Redesigning a nanobody against a Sulfobacillus nucleotidyl transferase domain protein

The surface this nanobody covers mixes charged side chains with greasy ones, spread over helices, strands and loops. It belongs to a polymerase nucleotidyl transferase domain-containing protein from Sulfobacillus. All structures and changes in binding described here are computed, not measured.

Target sequence: MNSKSVEDRVVERIVTHFPAVERIILFGSHARKDARPDSDWDFLIIMPSEERTIRRGIVIRQVARIPGIPMDFLVRTPSEVQDGFPMMANDIVNEGKILYERPH

Starting nanobody: QVQLQESGGGLVQAGGSLRLSCAASGTIFSIEIMGWYRQAPGKERELVAGITKSGYTKYADSVKSRFTISRDNAKNTVYLQMNSLKPEDTAVYYCAAEDSEYDPTMYWGQGTQVTVSS

A model of the two together, with the target as the first chain:
Amino acid sequence: MNSKSVEDRVVERIVTHFPAVERIILFGSHARKDARPDSDWDFLIIMPSEERTIRRGIVIRQVARIPGIPMDFLVRTPSEVQDGFPMMANDIVNEGKILYERPH
Amino acid sequence: QVQLQESGGGLVQAGGSLRLSCAASGTIFSIEIMGWYRQAPGKERELVAGITKSGYTKYADSVKSRFTISRDNAKNTVYLQMNSLKPEDTAVYYCAAEDSEYDPTMYWGQGTQVTVSS
């Protein structure tokens, strides 16, 4: 039985390829546990990055996507989150499920 | 640069409804989040509702169940259906959009007045 959850597979892949990731947050319908089978998995990834913002989601998707499972990745740096990005960041964090938080 | 144009504001009787629209134009890369803020006289601008490209929504507690946000990704347009309006909903409503090429950048519309009479 291949028992790794979507959450665990995504976290493992991101953390392995980006050891400096600070936080991975699941939000939206899968975090609320009211998702339909075709609902997107929504993730906020907080990590240092020197990539252009538009490129960050592409890079994360390349390592973390699972064929047949629609996923959306928002990727922001810690300073961008401190500056209030993304819009609704506090609500996403407060309503979301923290899947990973980098040890101190 | 992204330009945001609101429409649909006006004067309405308490208990009534309005539908706001906001279309984004200009140089658009990826509008990941759109939303509505409002500002009443003497108060700070507050988030009313936001919506992500994937359809995740968040509402201020004061408007939950009365307001519905939606978006048309193909048109880069966000909507706010406002039902059961109250005088305390009176404010200038601003469209906001977060477009992300290099750094996340917030863009604002000019605002549209909503006035709810008792």

Numbering runs sequentially along each chain and follows no antibody scheme. Substitutions are always in the binder, and each design is built on and compared with the incumbent, the best design so far.

1. Problem: Binder S54, in CDR2, hydrogen-bonds to target D42 and rests on D72. E101, in CDR3, forms a salt bridge with target R52 and backbone hydrogen bonds with T53 and I54. What does S54T+E101D do? Solution: Predicted affinity falls. All these contacts survive, and T54 adds one with target D40, so the contacts explain little and neither substitution can be blamed alone.

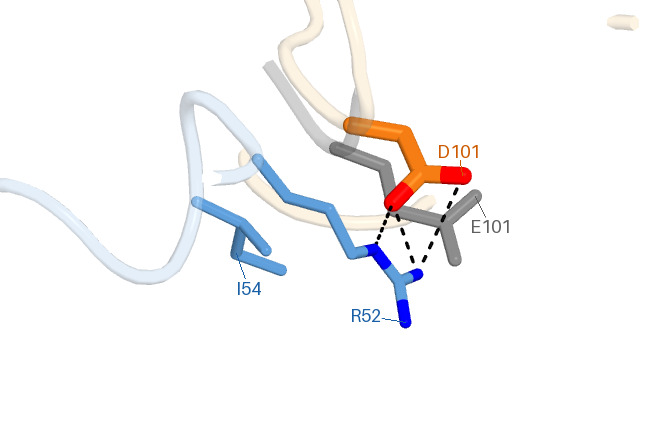
E101D beside target R52 and I54, with the old side chain gray, the new one orange and target residues blue. Here and below, any dashes link polar atoms that lie close in one sampled model; the text counts only contacts that most of the models share.

2. Problem: In CDR3, S100 lies against target T53, and P104 against R76, E80 and F85. How does S100G+P104V fare? Solution: It is superior by the score and becomes the incumbent. G100 hydrogen-bonds to target T53 through its backbone. V104 keeps proline's partners and adds a backbone hydrogen bond to E80. A more flexible loop may settle better, though the substitutions share the credit. Some contacts disappear, including the salt bridge from binder E32 to target R76.

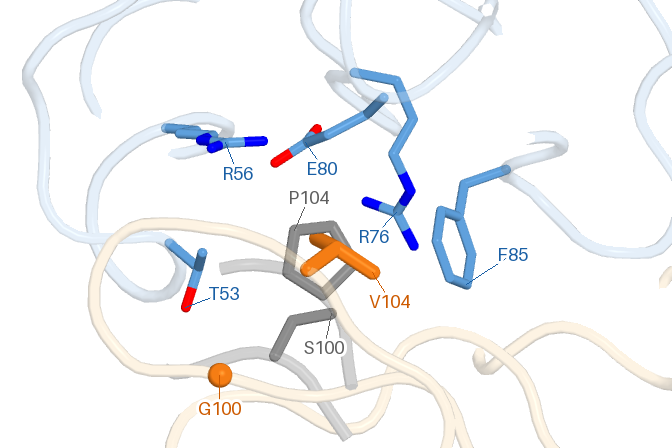
S100G+P104V with target T53, R56, R76, E80 and F85.

3. Problem: Binder V104 now sits against target R76, E80 and F85. What happens with V104Y? Solution: Predicted affinity drops sharply. Tyrosine hydrogen-bonds to target R56 and E80, but both it and binder E98 lose touch with F85. The ring probably disturbs a fit that suits a compact side chain.

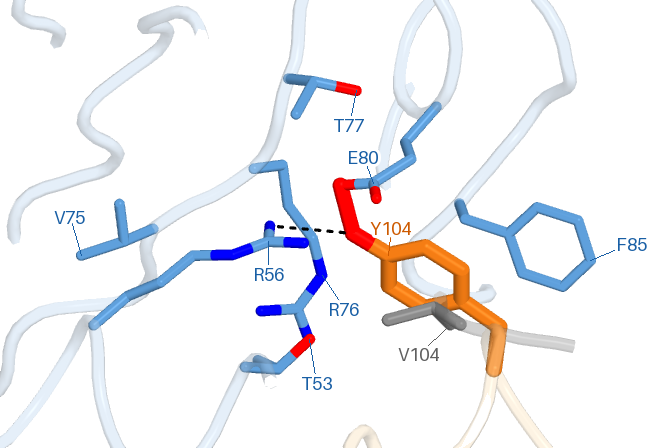
V104Y among target T53, R56, R76, E80 and F85.

4. Problem: In the incumbent, E32 of CDR1 contacts only target L74. Does E32D change anything? Solution: Predicted affinity rises, and D32 is carried forward. It keeps L74 and restores the salt bridge to target R76. With the present CDR3, the shorter acid seems better placed to meet that arginine.

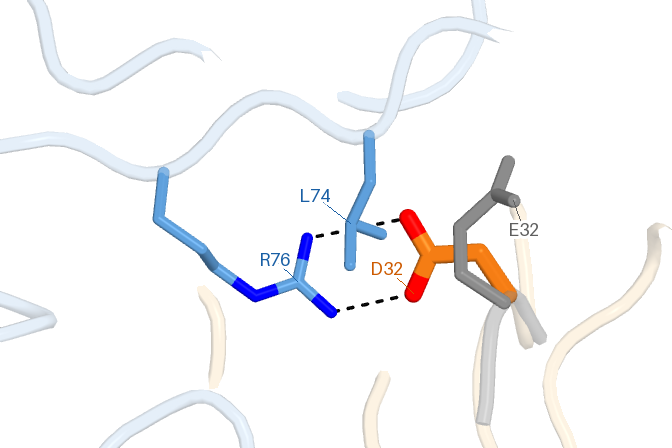
E32D next to target L74 and R76.

5. Problem: M106, in CDR3, nestles against target F85 and M87. What comes of M106R? Solution: The design is inferior by the score. Arginine keeps both contacts and hydrogen-bonds to the backbone of target G84, but a charge may be costly on this greasy patch. Binder S30 also loses target T53, and binder I33 loses L74. Those losses recur with many unrelated substitutions, so they say little about any one.

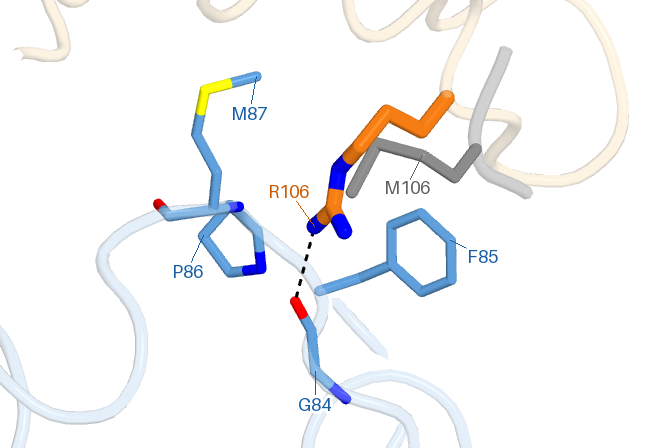
M106R beside target G84, F85, P86 and M87.

6. Problem: E98, in CDR3, forms a salt bridge with target R76, hydrogen-bonds to the M87 backbone and lies against F85, P86 and M87. How does E98H compare? Solution: Predicted affinity decreases steeply. Histidine keeps only F85 and P86. Losing both polar anchors is the likely cost.

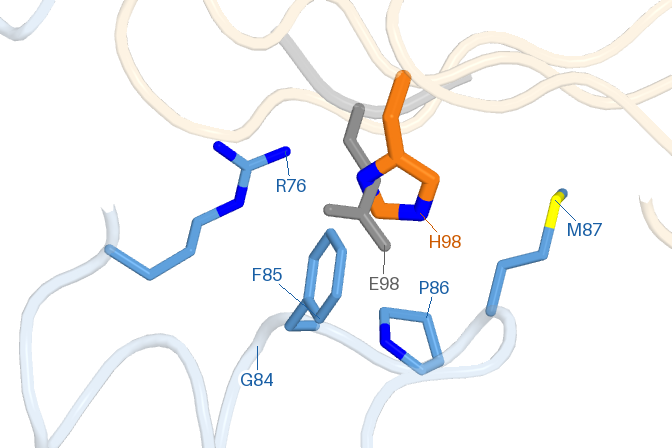
E98H with target R76, F85, P86 and M87.

7. Problem: E98 links target R76 to the loop from F85 to M87. And if the substitution is E98D? Solution: This design is far inferior by the score. Aspartate retains the salt bridge, the hydrogen bond and P86, but no longer packs against F85 or M87. Taken with the histidine result, this suggests the site needs both glutamate's charge and its length.

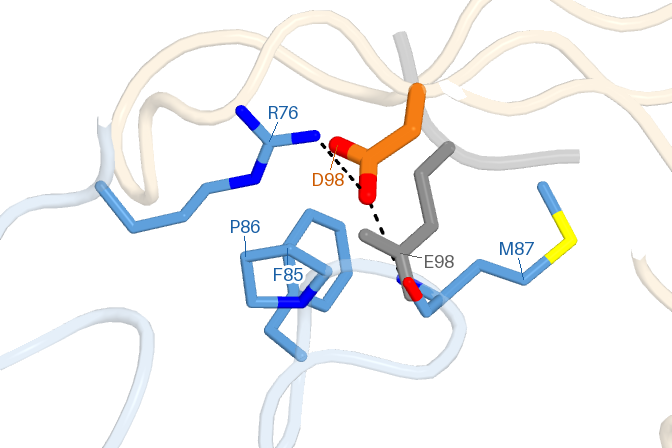
E98D with target R76, F85, P86 and M87.

8. Problem: Besides touching target R76, E80 and F85, binder V104 hydrogen-bonds to E80 through its backbone. What does V104H bring? Solution: A large fall in predicted affinity. Histidine is left touching only E80. Like tyrosine it loses F85, which suggests that aromatic rings fit poorly here.

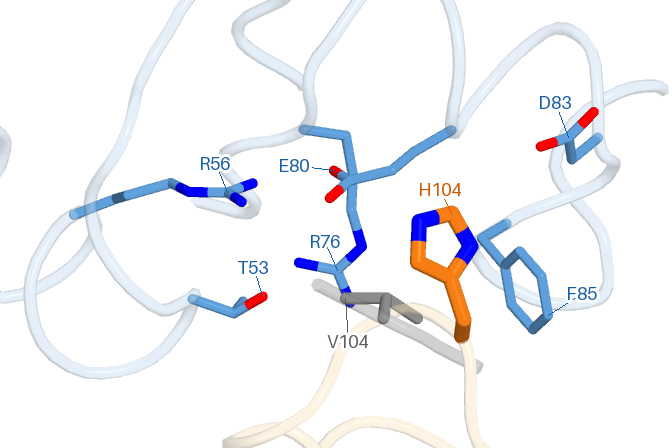
V104H near target R56, R76, E80 and F85.

9. Problem: G50, in CDR2, only grazes target M88. What is the effect of G50D? Solution: Predicted affinity falls a long way. Aspartate does reach M88, and binder D103 gains a salt bridge with target R52, but binder G100 loses its hydrogen bond to T53. Pressing a carboxylate against methionine probably costs water contacts without supplying a polar partner.

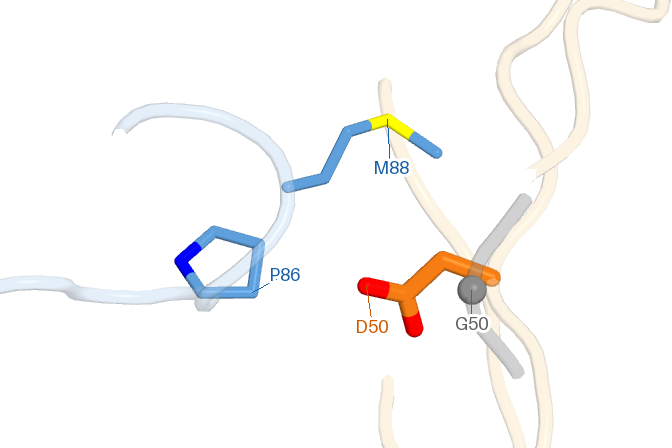
G50D beside target P86 and M88.

10. Problem: G35, in CDR1, brushes target M87. Y102, in CDR3, rests on target E51 and R52 and makes a backbone hydrogen bond to R56. Where does G35W+Y102N lead? Solution: It is far inferior by the score, and the complex cannot be modelled reliably. Tryptophan may not fit where glycine sat, or the tyrosine ring may be missed; this design cannot separate the two.

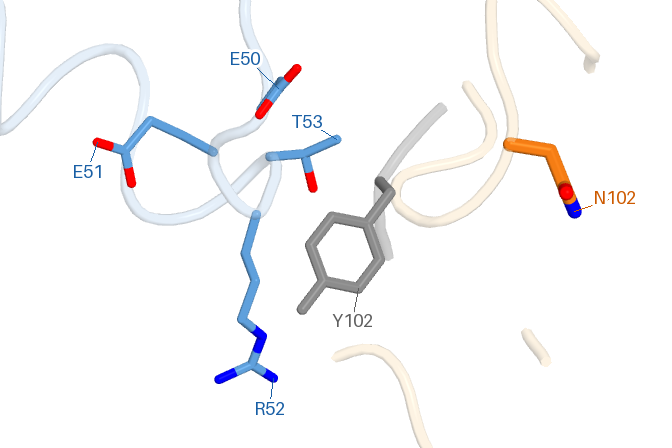
Y102N near target E50, E51, R52 and T53, with the variant laid onto the earlier design's pose.

11. Problem: F29, in CDR1, skims target R52, T53 and I54, while I51, in CDR2, has only faint contact with target M88. How does F29D+I51Y do? Solution: Predicted affinity decreases greatly. D29 just grazes I54, and Y51 stays at the fringe of M88. The contacts offer little explanation, though either original residue might help support the nanobody's own loops.

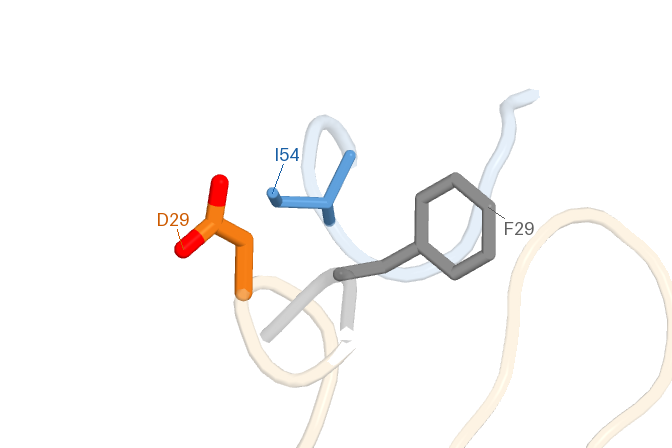
F29D near target I54, with the old binder laid onto the new pose.

12. Problem: Binder G100 makes a backbone hydrogen bond to target T53. What follows from G100L? Solution: The design is much inferior by the score. Leucine packs against T53 and I54, but that hydrogen bond is gone. The loop may need the close approach or backbone freedom that glycine allows.

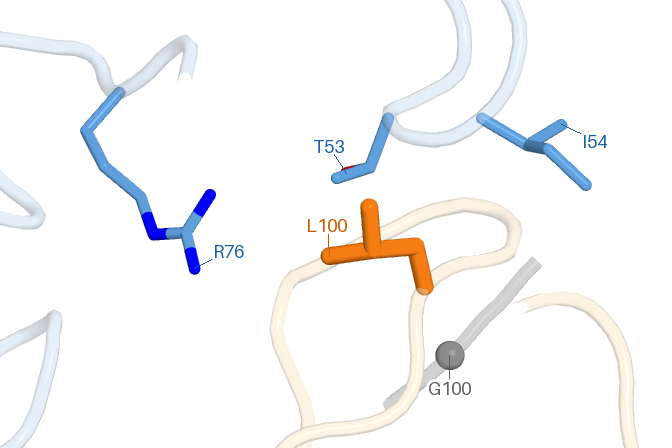
G100L with target T53, I54 and R76, the old binder laid onto the new pose.

13. Problem: Binder E101 pairs with target R52 and shares a backbone hydrogen bond with T53. What about E101I? Solution: Predicted affinity decreases. The backbone bond persists, but isoleucine cannot form the salt bridge, which probably accounts for the decline.

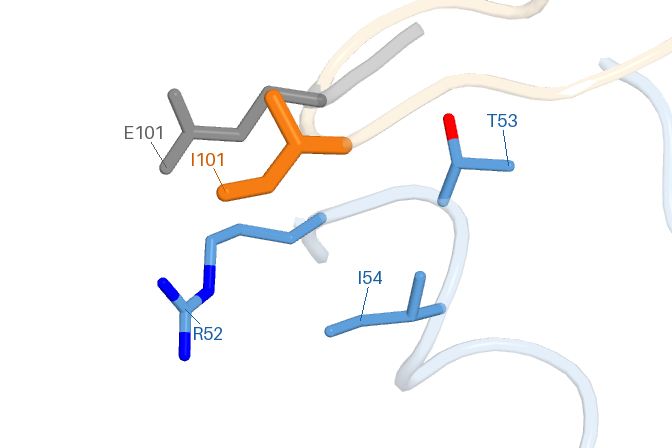
E101I beside target R52, T53 and I54.

14. Problem: Binder Y102 lies across target E51 and R52, its backbone bonded to R56. How does Y102R turn out? Solution: It is inferior by the score. Arginine keeps R52 and the backbone bond but loses E51, despite their opposite charges. A neutral ring may be more comfortable next to the target's arginines.

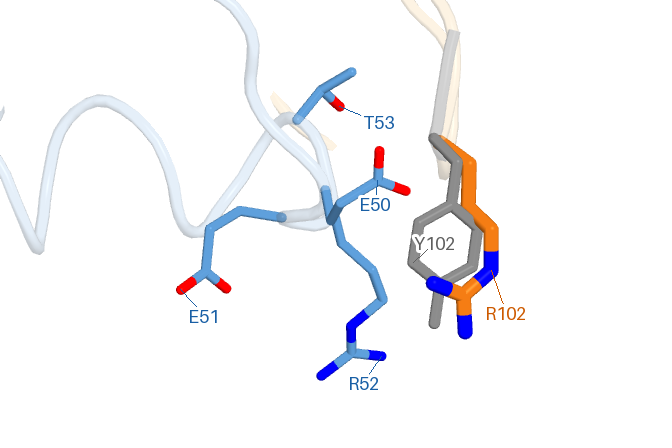
Y102R with target E50, E51, R52 and T53.

15. Problem: Y56, in CDR2, contacts target F27, G28, M88 and I92 and hydrogen-bonds to E95. What does Y56D do? Solution: Predicted affinity plunges. Aspartate gains a salt bridge with target R32 but keeps only G28 of the old partners. One ion pair apparently cannot replace a well-packed ring and its hydroxyl.

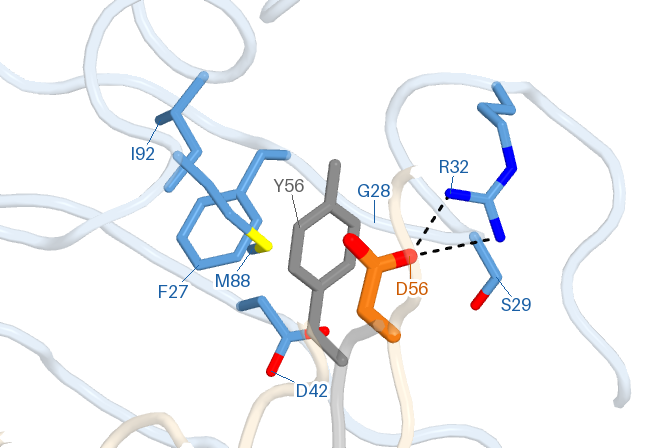
Y56D among target F27, G28, R32, M88 and I92.

16. Problem: I33, in CDR1, touches target L74, P86, M87 and M88. What is the result of I33V? Solution: Predicted affinity increases, making this the incumbent. Valine keeps L74 and M87 while giving up P86 and M88, and binder framework residue L47 now reaches M87. The smaller side chain may let the surfaces settle together, although the contacts alone do not establish why.

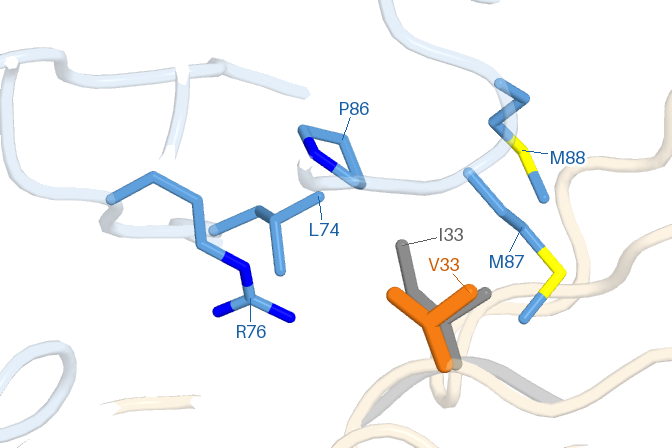
I33V with target L74, R76, P86, M87 and M88.

The best design overall is E32D+I33V+S100G+P104V. It is far superior to the start by the score, and its interface is modelled with confidence.

Final nanobody: QVQLQESGGGLVQAGGSLRLSCAASGTIFSIDVMGWYRQAPGKERELVAGITKSGYTKYADSVKSRFTISRDNAKNTVYLQMNSLKPEDTAVYYCAAEDGEYDVTMYWGQGTQVTVSS

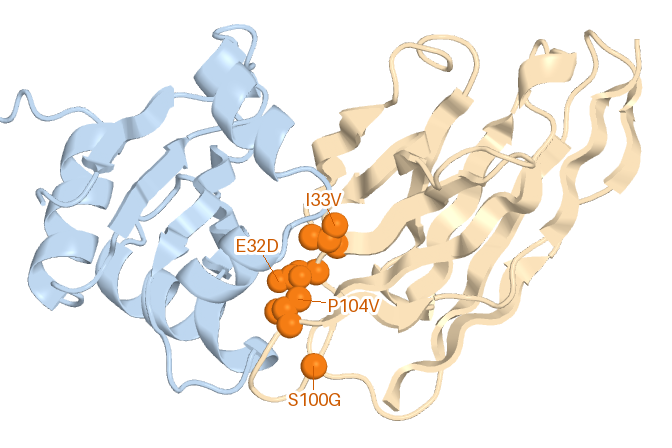
The final complex, with the target pale blue, the binder pale orange and the side chains that differ from the start as orange spheres.

What does this target want from a binder? The predictions favor acids of the right length facing its arginines: aspartate at binder position 32 and glutamate at 98 for target R76, and glutamate at 101 for R52. They also favor nonpolar cover for target L74 and the loop from F85 to M88, supplied by binder V33, V104 and M106 with framework Y37 and L47. Binder Y56 suits the site formed by target F27, M88 and I92, and Y102 suits E51 and R52. Glycine at binder position 100 lets the backbone meet target T53.

The predictions disfavor rings at binder position 104, leucine at 100, shortening or neutralizing E98, and new charges at 50, 56, 102 or 106. On this surface, an added hydrogen bond or salt bridge is not expected to pay off if it costs the close fit around it.